Parts of this site reward opposite chemistry. The target offers basic side chains on helices, acidic ones nearby, and between them loops of small and greasy residues with exposed backbone. A binder has to match each charge with its opposite and still bury enough nonpolar surface against the loops.

The target is the small subunit of the glycerol dehydratase reactivation factor from Thermincola, possibly one domain of it. The binder is an antibody Fv, a heavy-chain and a light-chain variable domain. No measured affinities support anything below: the structures and the rankings alike are computed predictions. Numbering runs sequentially along each chain.

Target: MNMEQELERRPVISLLRPRGLDADRKFSKLVSAIKAGMEEESVPWLEGEEEGALSAAELALRGARQSRLGVGIGIDPACSIAVYFNRGENSEPLFLLSADWASEKVARLVGTNAARLVKKIPFKDLAGLGHKQ

Starting design: VH: DVQLQESGPSLVKPSQTLSLTCSVTGDSDTDLELSWIRKFPGNRLEYMGYVKYGEPPFYNPSLKSRISITRDTSKNQYYLDLNSVTTEDTATYYCANGALDYWGQGTLVTVSA VL: DIVLTQSPATLSVTPGNSVSLSCRASQSVSYKLHWYQQKSHESPRLLIKFTKFRASGIPSRFSGSGSGTDFTLSINSVETEDFGMYFCQQSYSKPYTFGGGTKLEIK

Folding the sequences together gives this model.
């Protein structure tokens, strides 16, 4: 199944990550947590891999531009996580979580909030968990 | 976090088998990938191979006829066996996780008559 | 095997100055190039993964750049604790390989 063909046919959140991090256990657990957050909110997603040393914000922006829902999530090799909502804005990601604050609990909440953005319902509060609002 | 520690003999005679143990603490995840790396005199590093649960081991082709990497999950230990050693196998031996971001302290093995 | 060639072999620097260490690959390794520091009697310490991403706890004075075959580790304002060996390592193709190292020493 080709990710580009799926993105053209299905309104999904696009989660983009770098290729080649299969052996990084922290990275893998964070990706799984983000997915779990979206699954628990019942919003469909597709995961894609990108070549190159792209930052979380760059990955999230690229994902948002590919997504028919206009929502992209990026995670980079340092385990920073970003969410973009593509409504014609081009300044900053909606959420940017630095690597120092990344945990499975926080990553799950990021997935939850990306899904809630799609559903247009209130975000869960990440205050005190070390993220950018 | 994962902590790794190598153990085994510091002196091995030529033609014998070098046998080392890597003991793992702090993380009980069964899909841990464990690598062996050695550093020769003169600061040359060589990636030797890995073992990962559910997959065949990978061995550096330069060593494939002599090397065996195995795992004992009940003891949370990983083993390196290197057959038919020569003085050219004198090195500091390290175990490390798959991402190579957690390393043991290393153990110097000298191969000498 | 992919050969990684590091230069210079030895780099003498006065603390407070900045330096750049080179790693050249015999063929493209894309962005899958990593940097390690090893001080005397210590294990290698991962500094930079995937060209430019600092590992946890690594000071911001360390940065990486490059792509394909040419990579650079930069140390801004070298401190006395930075002296030691530096190795690059590729994870593009198995077996993974390491560069021959650059020794960073006090001038």
């Amino acid at each position: 199944m080709n990710m580009e063909q799926e993105l053209e046919r299905r309104p999904v959140i696009s989660l983009l990550r770098p290729r080649g991090l299969d052996a990084d256990r922290k990275f893998s657990k964070l990706v799984s947590a983000i997915k779990a957050g979206m699954e628990e909110e019942s919003v469909p997603w597709l995961e894609g891999e990108e070549e190159g040393a792209l930052s979380a914000a760059e990955l999230a922006l690229r994902g948002a531009r590919q997504s028919r829902l206009g929502v992209g999530i990026g995670i980079d090799p340092a385990c920073s996580i970003a969410v973009y909502f593509n409504r014609g804005e081009n300044s900053e990601p909606l959420f940017l979580l630095s690597a120092d604050w990344a945990s499975e609990k926080v990553a799950r909440l990021v997935g939850t909030n990306a899904a809630r953005l799609v559903k247009k319902i209130p975000f869960k509060d990440l205050a005190g968990l070390g993220h950018k609002q | 976090d994962v902590q790794l520690q190598e153990s085994g003999p510091s002196l091995v005679k030529p033609s014998q088998t070098l046998s080392l143990t890597c003991s793992v603490t702090g993380d009980s995840d069964t899909d841990l990938e464990l690598s062996w790396i050695r550093k020769f005199p003169g600061n040359r590093l060589e990636y030797m191979g890995y073992v990962k649960y559910g997959e065949p081991p990978f061995y550096n082709p330069s060593l494939k006829s002599r090397i065996s990497i195995t795992r004992d999950t009940s003891k949370n230990q990983y083993y390196l066996d290197l057959n038919s050693v020569t003085t050219e196998d004198t090195a500091t031996y390290y175990c490390a996780n798959g991402a190579l971001d957690y390393w043991g302290q290393g153990t110097l093995v000298t191969v000498s008559a | 095997d992919i050969v990684l060639t590091q230069s210079p072999a030895t780099l003498s620097v006065t603390p407070g100055n900045s330096v750049s260490l080179s790693c050249r690959a015999s063929q493209s390794v894309s962005y899958k190039l990593h940097w390690y520091q090893q001080k005397s009697h210590e294990s290698p310490r991962l500094l930079i993964k995937f060209t430019k991403f600092r590992a946890s706890g690594i000071p911001s004075r360390f940065s990486g750049s490059g792509s394909g075959t040419d990579f650079t580790l930069s140390i801004n304002s070298v401190e006395t604790e930075d002296f030691g060996m530096y190795f690059c390592q590729q994870s593009y193709s198995k077996p993974y390989t390491f560069g021959g190292g650059t020794k960073l020493e006090i001038k």

Each mutant was compared with the template, meaning the best-ranked design at that point.

## Heavy-chain Glu33 to Ala, light-chain Phe53 to Lys

Heavy-chain Glu33, in CDR-H1, only grazed the target's Ala23. Light-chain Phe53, in CDR-L2, did much more, lying against the target's Ala53, Ser55, Asp76, Pro77 and Ala78. The double mutant was predicted to be strongly damaging, so the template stayed. The model gave no dependable placement for it, so its new contacts can't be read. Probably a charged lysine is a poor replacement for an aromatic ring on this largely nonpolar patch.

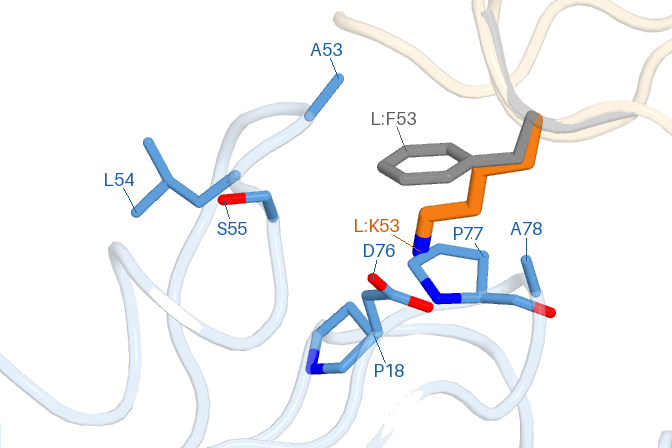
Light-chain Phe53 to Lys, laid onto the earlier design's pose, with the old side chain gray, the new one orange and target residues including Ala53, Pro77 and Ala78 blue. Each close-up shows one of several predicted models, with close polar atoms joined by dashes; a bond that most other predictions lack is treated as absent in the text.

## Light-chain Tyr31 to Asp and Phe53 to Tyr

Light-chain Tyr31, in CDR-L1, made a hydrogen bond to the backbone of the target's Arg19 and lay against Glu51, Gly52 and Ala53. Phe53 held the same patch as before. This mutant ranked lower, and the template was kept. Again no reliable pose emerged. One plausible cause is the aspartate, which put a negative charge where Tyr31 had met the target's Glu51, though the pair can't be separated.

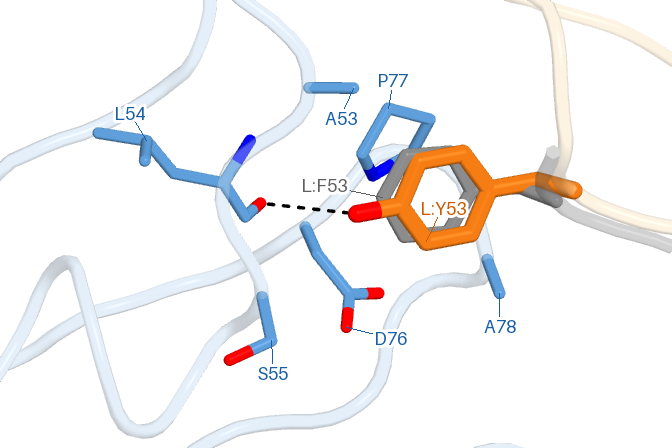
Light-chain Phe53 to Tyr, beside the target's Ala53, Leu54, Asp76 and Pro77.

## Heavy-chain Gly98 to Glu, light-chain Phe50 to Leu

Gly98, in CDR-H3, just brushed the target's Ala23. Light-chain Phe50, in CDR-L2, packed against Leu21 and Pro77. Predicted binding was greatly reduced, and the template didn't change. With no trustworthy pose, the cause is open. Leucine is still greasy but lacks the aromatic ring, which may have mattered against Leu21 and Pro77.

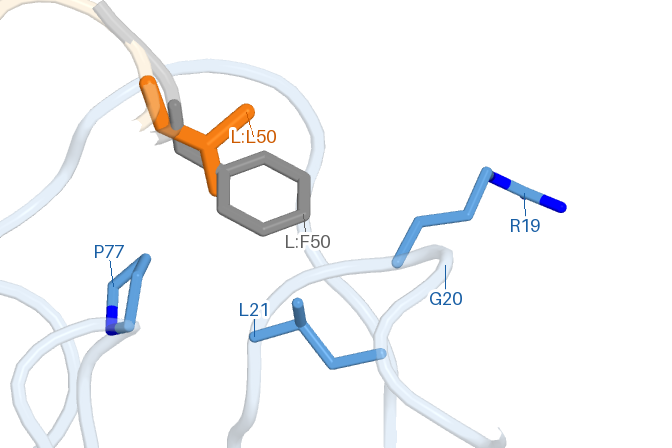
Light-chain Phe50 to Leu, near the target's Gly20, Leu21 and Pro77.

## Light-chain Phe53 to Val and Arg54 to Pro

Phe53 was changed again, this time to a small aliphatic residue. Its neighbor Arg54 had made only slight contact with the target's Ala78. The mutant ranked far lower than the template, which carried on unchanged. The model couldn't settle on a binding arrangement. Valine is nonpolar but much smaller than phenylalanine, so it probably covered less of the patch; the proline may have contributed too.

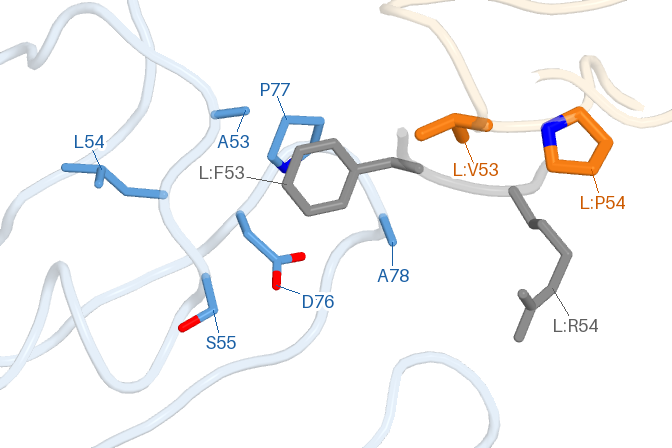
Light-chain Phe53 to Val and Arg54 to Pro, with the target's Ala53, Ser55, Pro77 and Ala78.

## Heavy-chain Ala99 to Tyr, light-chain Tyr31 to Ala

Heavy-chain Ala99, in CDR-H3, sat against the target's Asp24. Light-chain Tyr31 still had its hydrogen bond to the Arg19 backbone and its contacts with Glu51, Gly52 and Ala53. Together the mutations were predicted to be damaging, and the template stood. No pose was firm enough to interpret. Alanine can't make the side-chain hydrogen bond that Tyr31 made, which may be part of the loss.

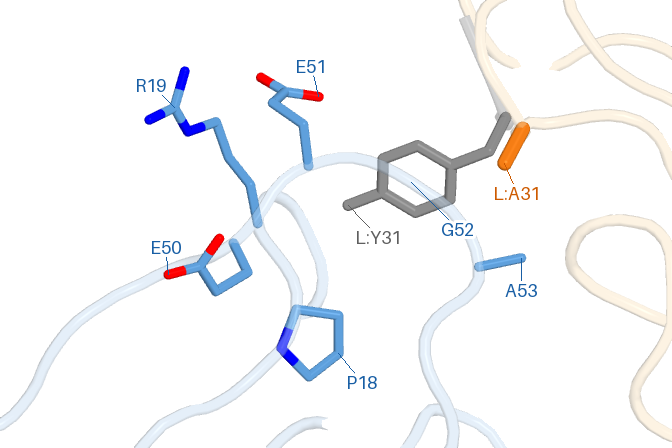
Light-chain Tyr31 to Ala, beside the target's Arg19, Glu51, Gly52 and Ala53.

## Heavy-chain Leu32 to Val, light-chain Tyr31 to Lys

Heavy-chain Leu32, in CDR-H1, rested on the target's Arg25, while light-chain Tyr31 kept the contacts just described. Predicted binding fell sharply, leaving the template in place. The complex wasn't placed with confidence. Lysine could in principle pair with Glu51, but it also brought positive charge toward Arg19, and that repulsion is one possible reason.

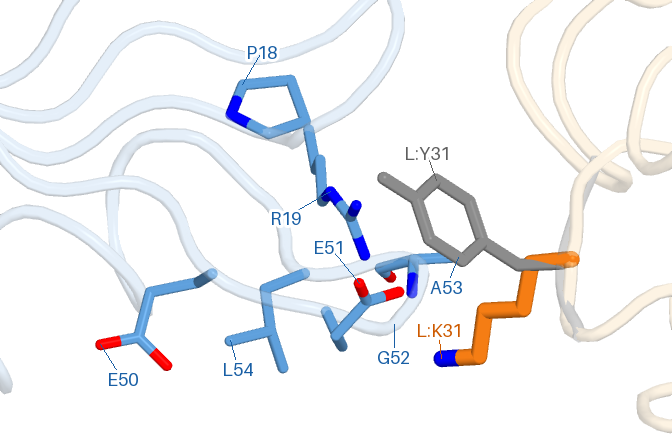
Light-chain Tyr31 to Lys, laid onto the earlier design's pose, near the target's Arg19, Glu51 and Ala53.

## Heavy-chain Gly98 to Ile, light-chain Lys32 to Trp

Gly98 was still brushing the target's Ala23, and light-chain Lys32, in CDR-L1, was touching Arg19 only lightly. This pair was predicted to be severely damaging, and the template was retained. Its interface couldn't be modelled with confidence. Both mutations added bulk at positions with light contact, so crowding is a reasonable guess.

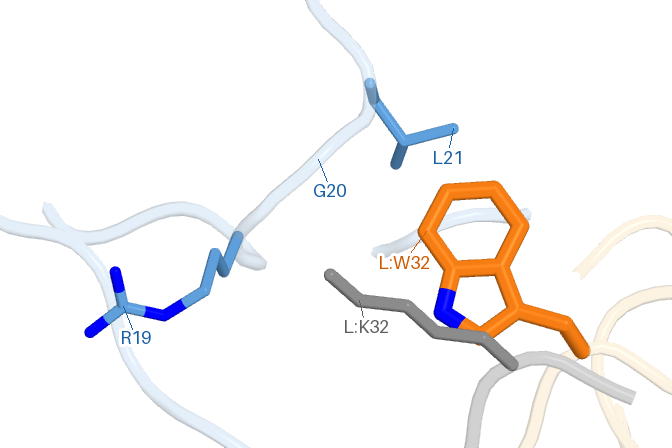
Light-chain Lys32 to Trp, with the target's Arg19, Gly20 and Leu21.

## Heavy-chain Asp27 to Gln, light-chain Phe53 to Trp

In this template heavy-chain Asp27, in CDR-H1, had no steady contact with the target. Light-chain Phe53 covered its usual patch from Ala53 to Ala78. The mutant ranked far lower, and the template remained. No usable pose was produced. Tryptophan keeps the aromatic character but is larger than phenylalanine, so it may not have fitted the same space.

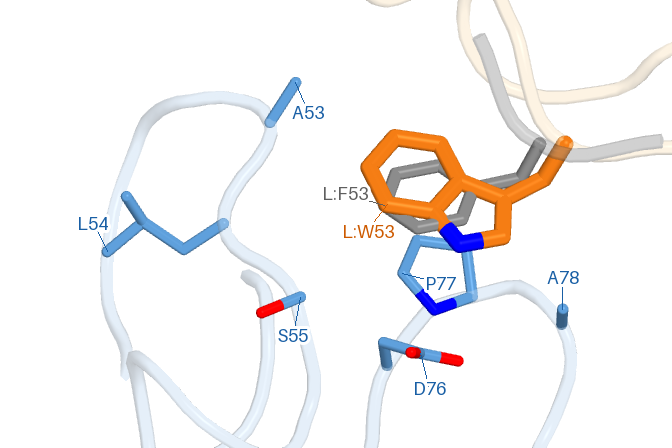
Light-chain Phe53 to Trp, against the target's Ala53, Leu54, Asp76 and Pro77.

## Heavy-chain Phe58 to Tyr, light-chain Ala55 to Val

Neither Phe58, in CDR-H2, nor Ala55, in CDR-L2, had a steady contact with the target. Predicted binding was improved, and this mutant became the new template. Tyr58 and Val55 didn't touch the target steadily either. The one recorded gain was that light-chain Phe53 now also reached Leu54. The contacts don't explain much of the improvement, or which mutation brought it.

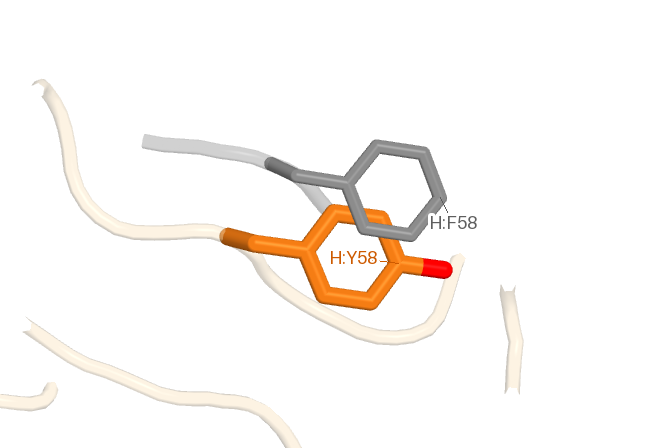
Heavy-chain Phe58 to Tyr, with no target residue close enough to be drawn.

## Heavy-chain Asp27 to Leu

In the new template, Asp27 formed a salt bridge with the target's Arg25. Here it was the only residue changed. The mutation was predicted to be strongly damaging, so the template stayed as it was. Although the mutant's pose was unreliable, the likely reason is simple: leucine has no negative charge to offer Arg25.

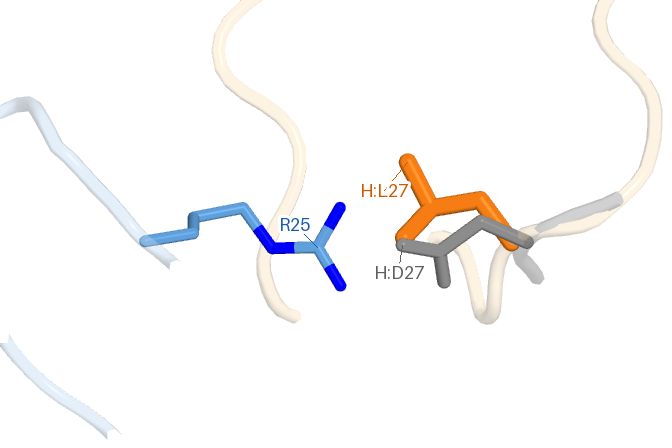
Heavy-chain Asp27 to Leu, laid onto the earlier design's pose, beside the target's Arg25.

## Heavy-chain Leu32 to Glu

Leu32 made only marginal contact with Arg25 in this template. Glutamate would seem a natural partner for an arginine. Even so, the mutant ranked lower and wasn't carried forward. Glu32 touched Arg25 no more than leucine had, and the salt bridge from heavy-chain Asp27 disappeared. Perhaps the extra acid disturbed the cluster of negative charge already around Arg25.

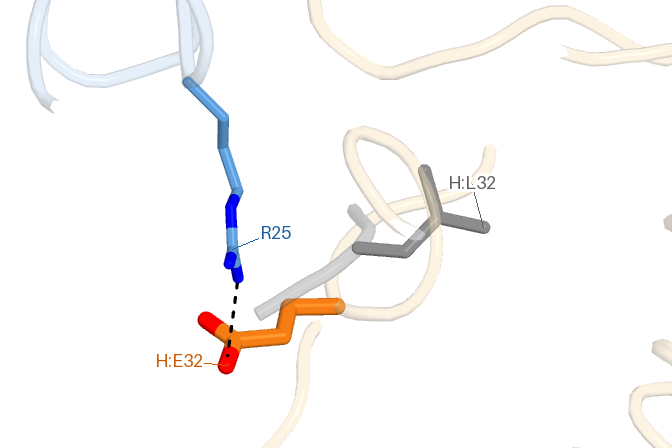
Heavy-chain Leu32 to Glu, near the target's Arg25.

## Heavy-chain Asp31 to Glu, light-chain Phe53 to Tyr

Heavy-chain Asp31, in CDR-H1, was lightly touching Arg25. Light-chain Phe53 now spanned Ala53, Leu54, Ser55, Asp76, Pro77 and Ala78. Predicted binding was much reduced, and the template held. No confident arrangement came back. Since glutamate keeps the charge of aspartate, the added hydroxyl on the greasy patch is one suspect, but the pair leaves this unresolved.

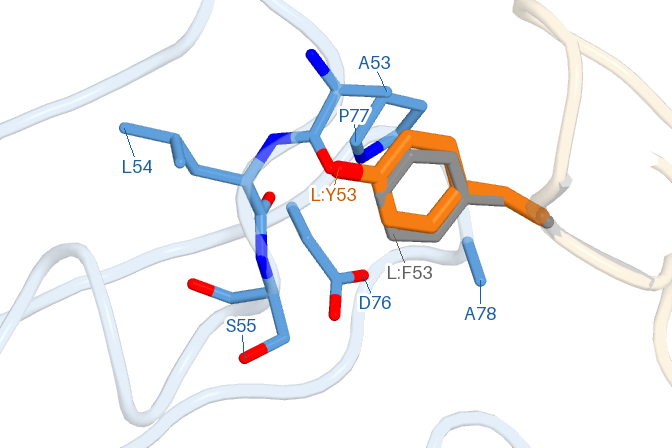
Light-chain Phe53 to Tyr, laid onto the earlier design's pose, with the target's Ala53, Leu54, Pro77 and Ala78.

## Heavy-chain Asp27 to Tyr

Asp27, still in its salt bridge with Arg25, was again changed alone, now to a large aromatic residue. The outcome was a far lower rank, with no change of template. The pose was too uncertain to show what Tyr27 did. As with leucine, the missing negative charge is the likeliest explanation.

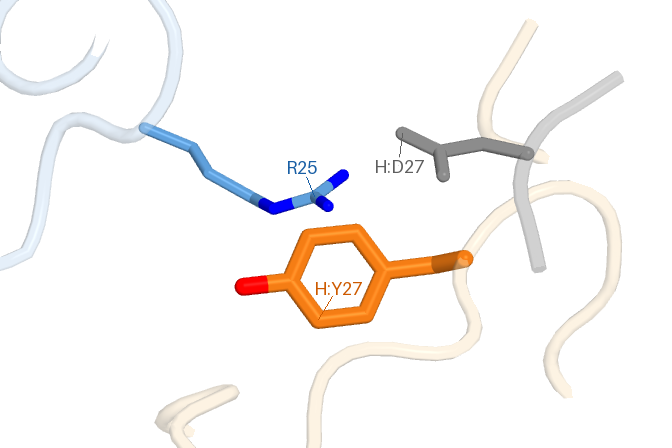
Heavy-chain Asp27 to Tyr, beside the target's Arg25.

## Light-chain Tyr31 to Ser and Thr51 to Leu

Tyr31 had its hydrogen bond to the Arg19 backbone and its contacts with Glu51, Gly52 and Ala53. Thr51, in CDR-L2, barely met Ala53. The double mutant was predicted to be advantageous and became the template. Ser31 kept Gly52 and Ala53, and Leu51 now packed on Ala53. Light-chain Lys32 gained a salt bridge with Glu51, and Phe50 reached Gly20. In exchange, heavy-chain Asp27 lost its salt bridge and Phe53 lost Leu54. The added nonpolar contact from Leu51 may have helped, but the two mutations weren't tested apart.

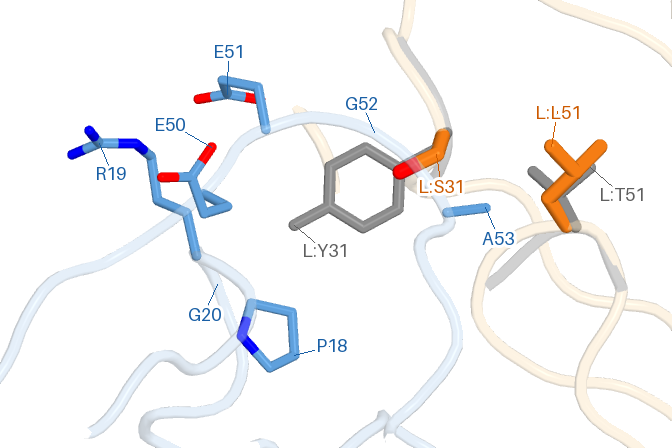
Light-chain Tyr31 to Ser and Thr51 to Leu, near the target's Arg19, Glu51, Gly52 and Ala53.

## Heavy-chain Tyr53 to Lys, light-chain Ser31 to Asp

Heavy-chain Tyr53, in CDR-H2, had no steady contact, while light-chain Ser31 lay against Gly52 and Ala53. This mutant ranked higher than the template and replaced it. Lys53 still made no steady contact. Asp31 kept both neighbors and added a hydrogen bond to the backbone of Ala53, though it sat close to the like-charged Glu51. That bond may have outweighed the repulsion; the part played by Lys53 is unclear.

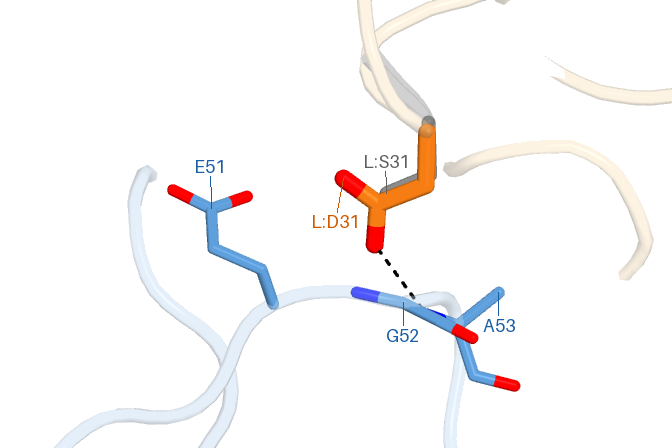
Light-chain Ser31 to Asp, with the target's Glu51, Gly52 and Ala53.

## Heavy-chain Asp29 to Trp, light-chain Ser30 to Arg

Heavy-chain Asp29, in CDR-H1, formed a salt bridge with Arg25, and light-chain Ser30, in CDR-L1, a hydrogen bond to Glu51. The pair was predicted to be highly damaging, and the template survived. This time the contacts were readable: Trp29 packed on Arg25, and Arg30 formed a salt bridge with Glu51. As the light-chain side kept a favorable partner, losing the acid at 29 is the likelier problem, though not an isolated one.

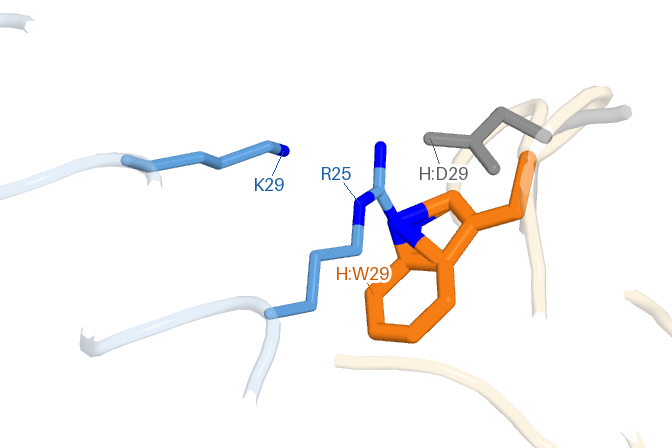
Heavy-chain Asp29 to Trp, beside the target's Arg25 and Lys29.

## Light-chain Tyr92 to Glu

Tyr92, in CDR-L3, had no steady contact with the target and was changed alone. Predicted binding was improved, and the mutant became the template. Glu92 formed a salt bridge with Arg19, the probable reason for the gain. Heavy-chain Leu32 also packed on Arg25 again, while light-chain Asp31 lost Gly52 and Lys32 came close to the like-charged Arg19.

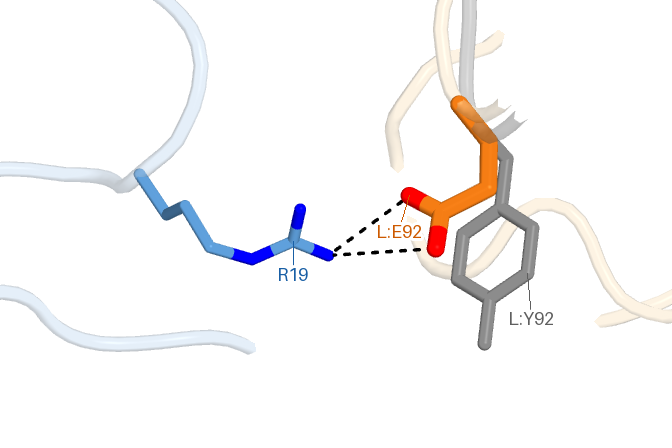
Light-chain Tyr92 to Glu, beside the target's Arg19.

## The final design

That last mutant was the best design overall, ranked far above the starting one, with a confidently predicted interface.

Final design: VH: DVQLQESGPSLVKPSQTLSLTCSVTGDSDTDLELSWIRKFPGNRLEYMGYVKKGEPPYYNPSLKSRISITRDTSKNQYYLDLNSVTTEDTATYYCANGALDYWGQGTLVTVSA VL: DIVLTQSPATLSVTPGNSVSLSCRASQSVSDKLHWYQQKSHESPRLLIKFLKFRVSGIPSRFSGSGSGTDFTLSINSVETEDFGMYFCQQSESKPYTFGGGTKLEIK

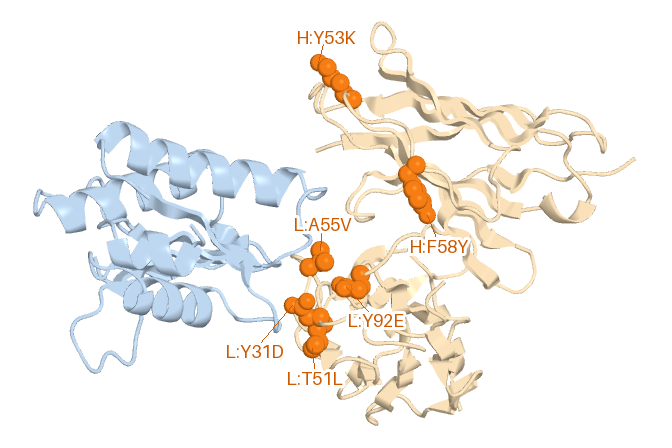
The whole final complex, target pale blue and binder pale orange, with the side chains that differ from the start as orange spheres.

## What this target wants from a binder

The predictions favor acids facing the target's basic residues. Heavy-chain Asp27 and Asp29 meet Arg25, and Asp29 also meets Lys29. Replacing Asp27 alone with leucine or tyrosine was strongly damaging, although one improved template lacked its salt bridge. Light-chain Glu92 does the same job for Arg19, and its benefit was isolated. More acid isn't always better: glutamate at heavy-chain 32 ranked lower, and leucine is favored there.

Bases suit the acidic spots. Light-chain Lys49 pairs with Asp24 and Lys32 with Glu51.

The loops call for nonpolar side chains. Phenylalanine is favored at light-chain 53, where lysine, tyrosine, valine and tryptophan all came with lower ranks, always alongside a second mutation. Phe50 and Leu51 extend that surface, with less certain evidence. Light-chain 31 is more adaptable: serine and aspartate both appeared in improved designs, yet aspartate had failed earlier in other company.

The predictions advise against removing the heavy-chain acids near Arg25, disturbing Phe53, or adding side chains at heavy-chain Gly98, though that last warning rests only on paired mutations.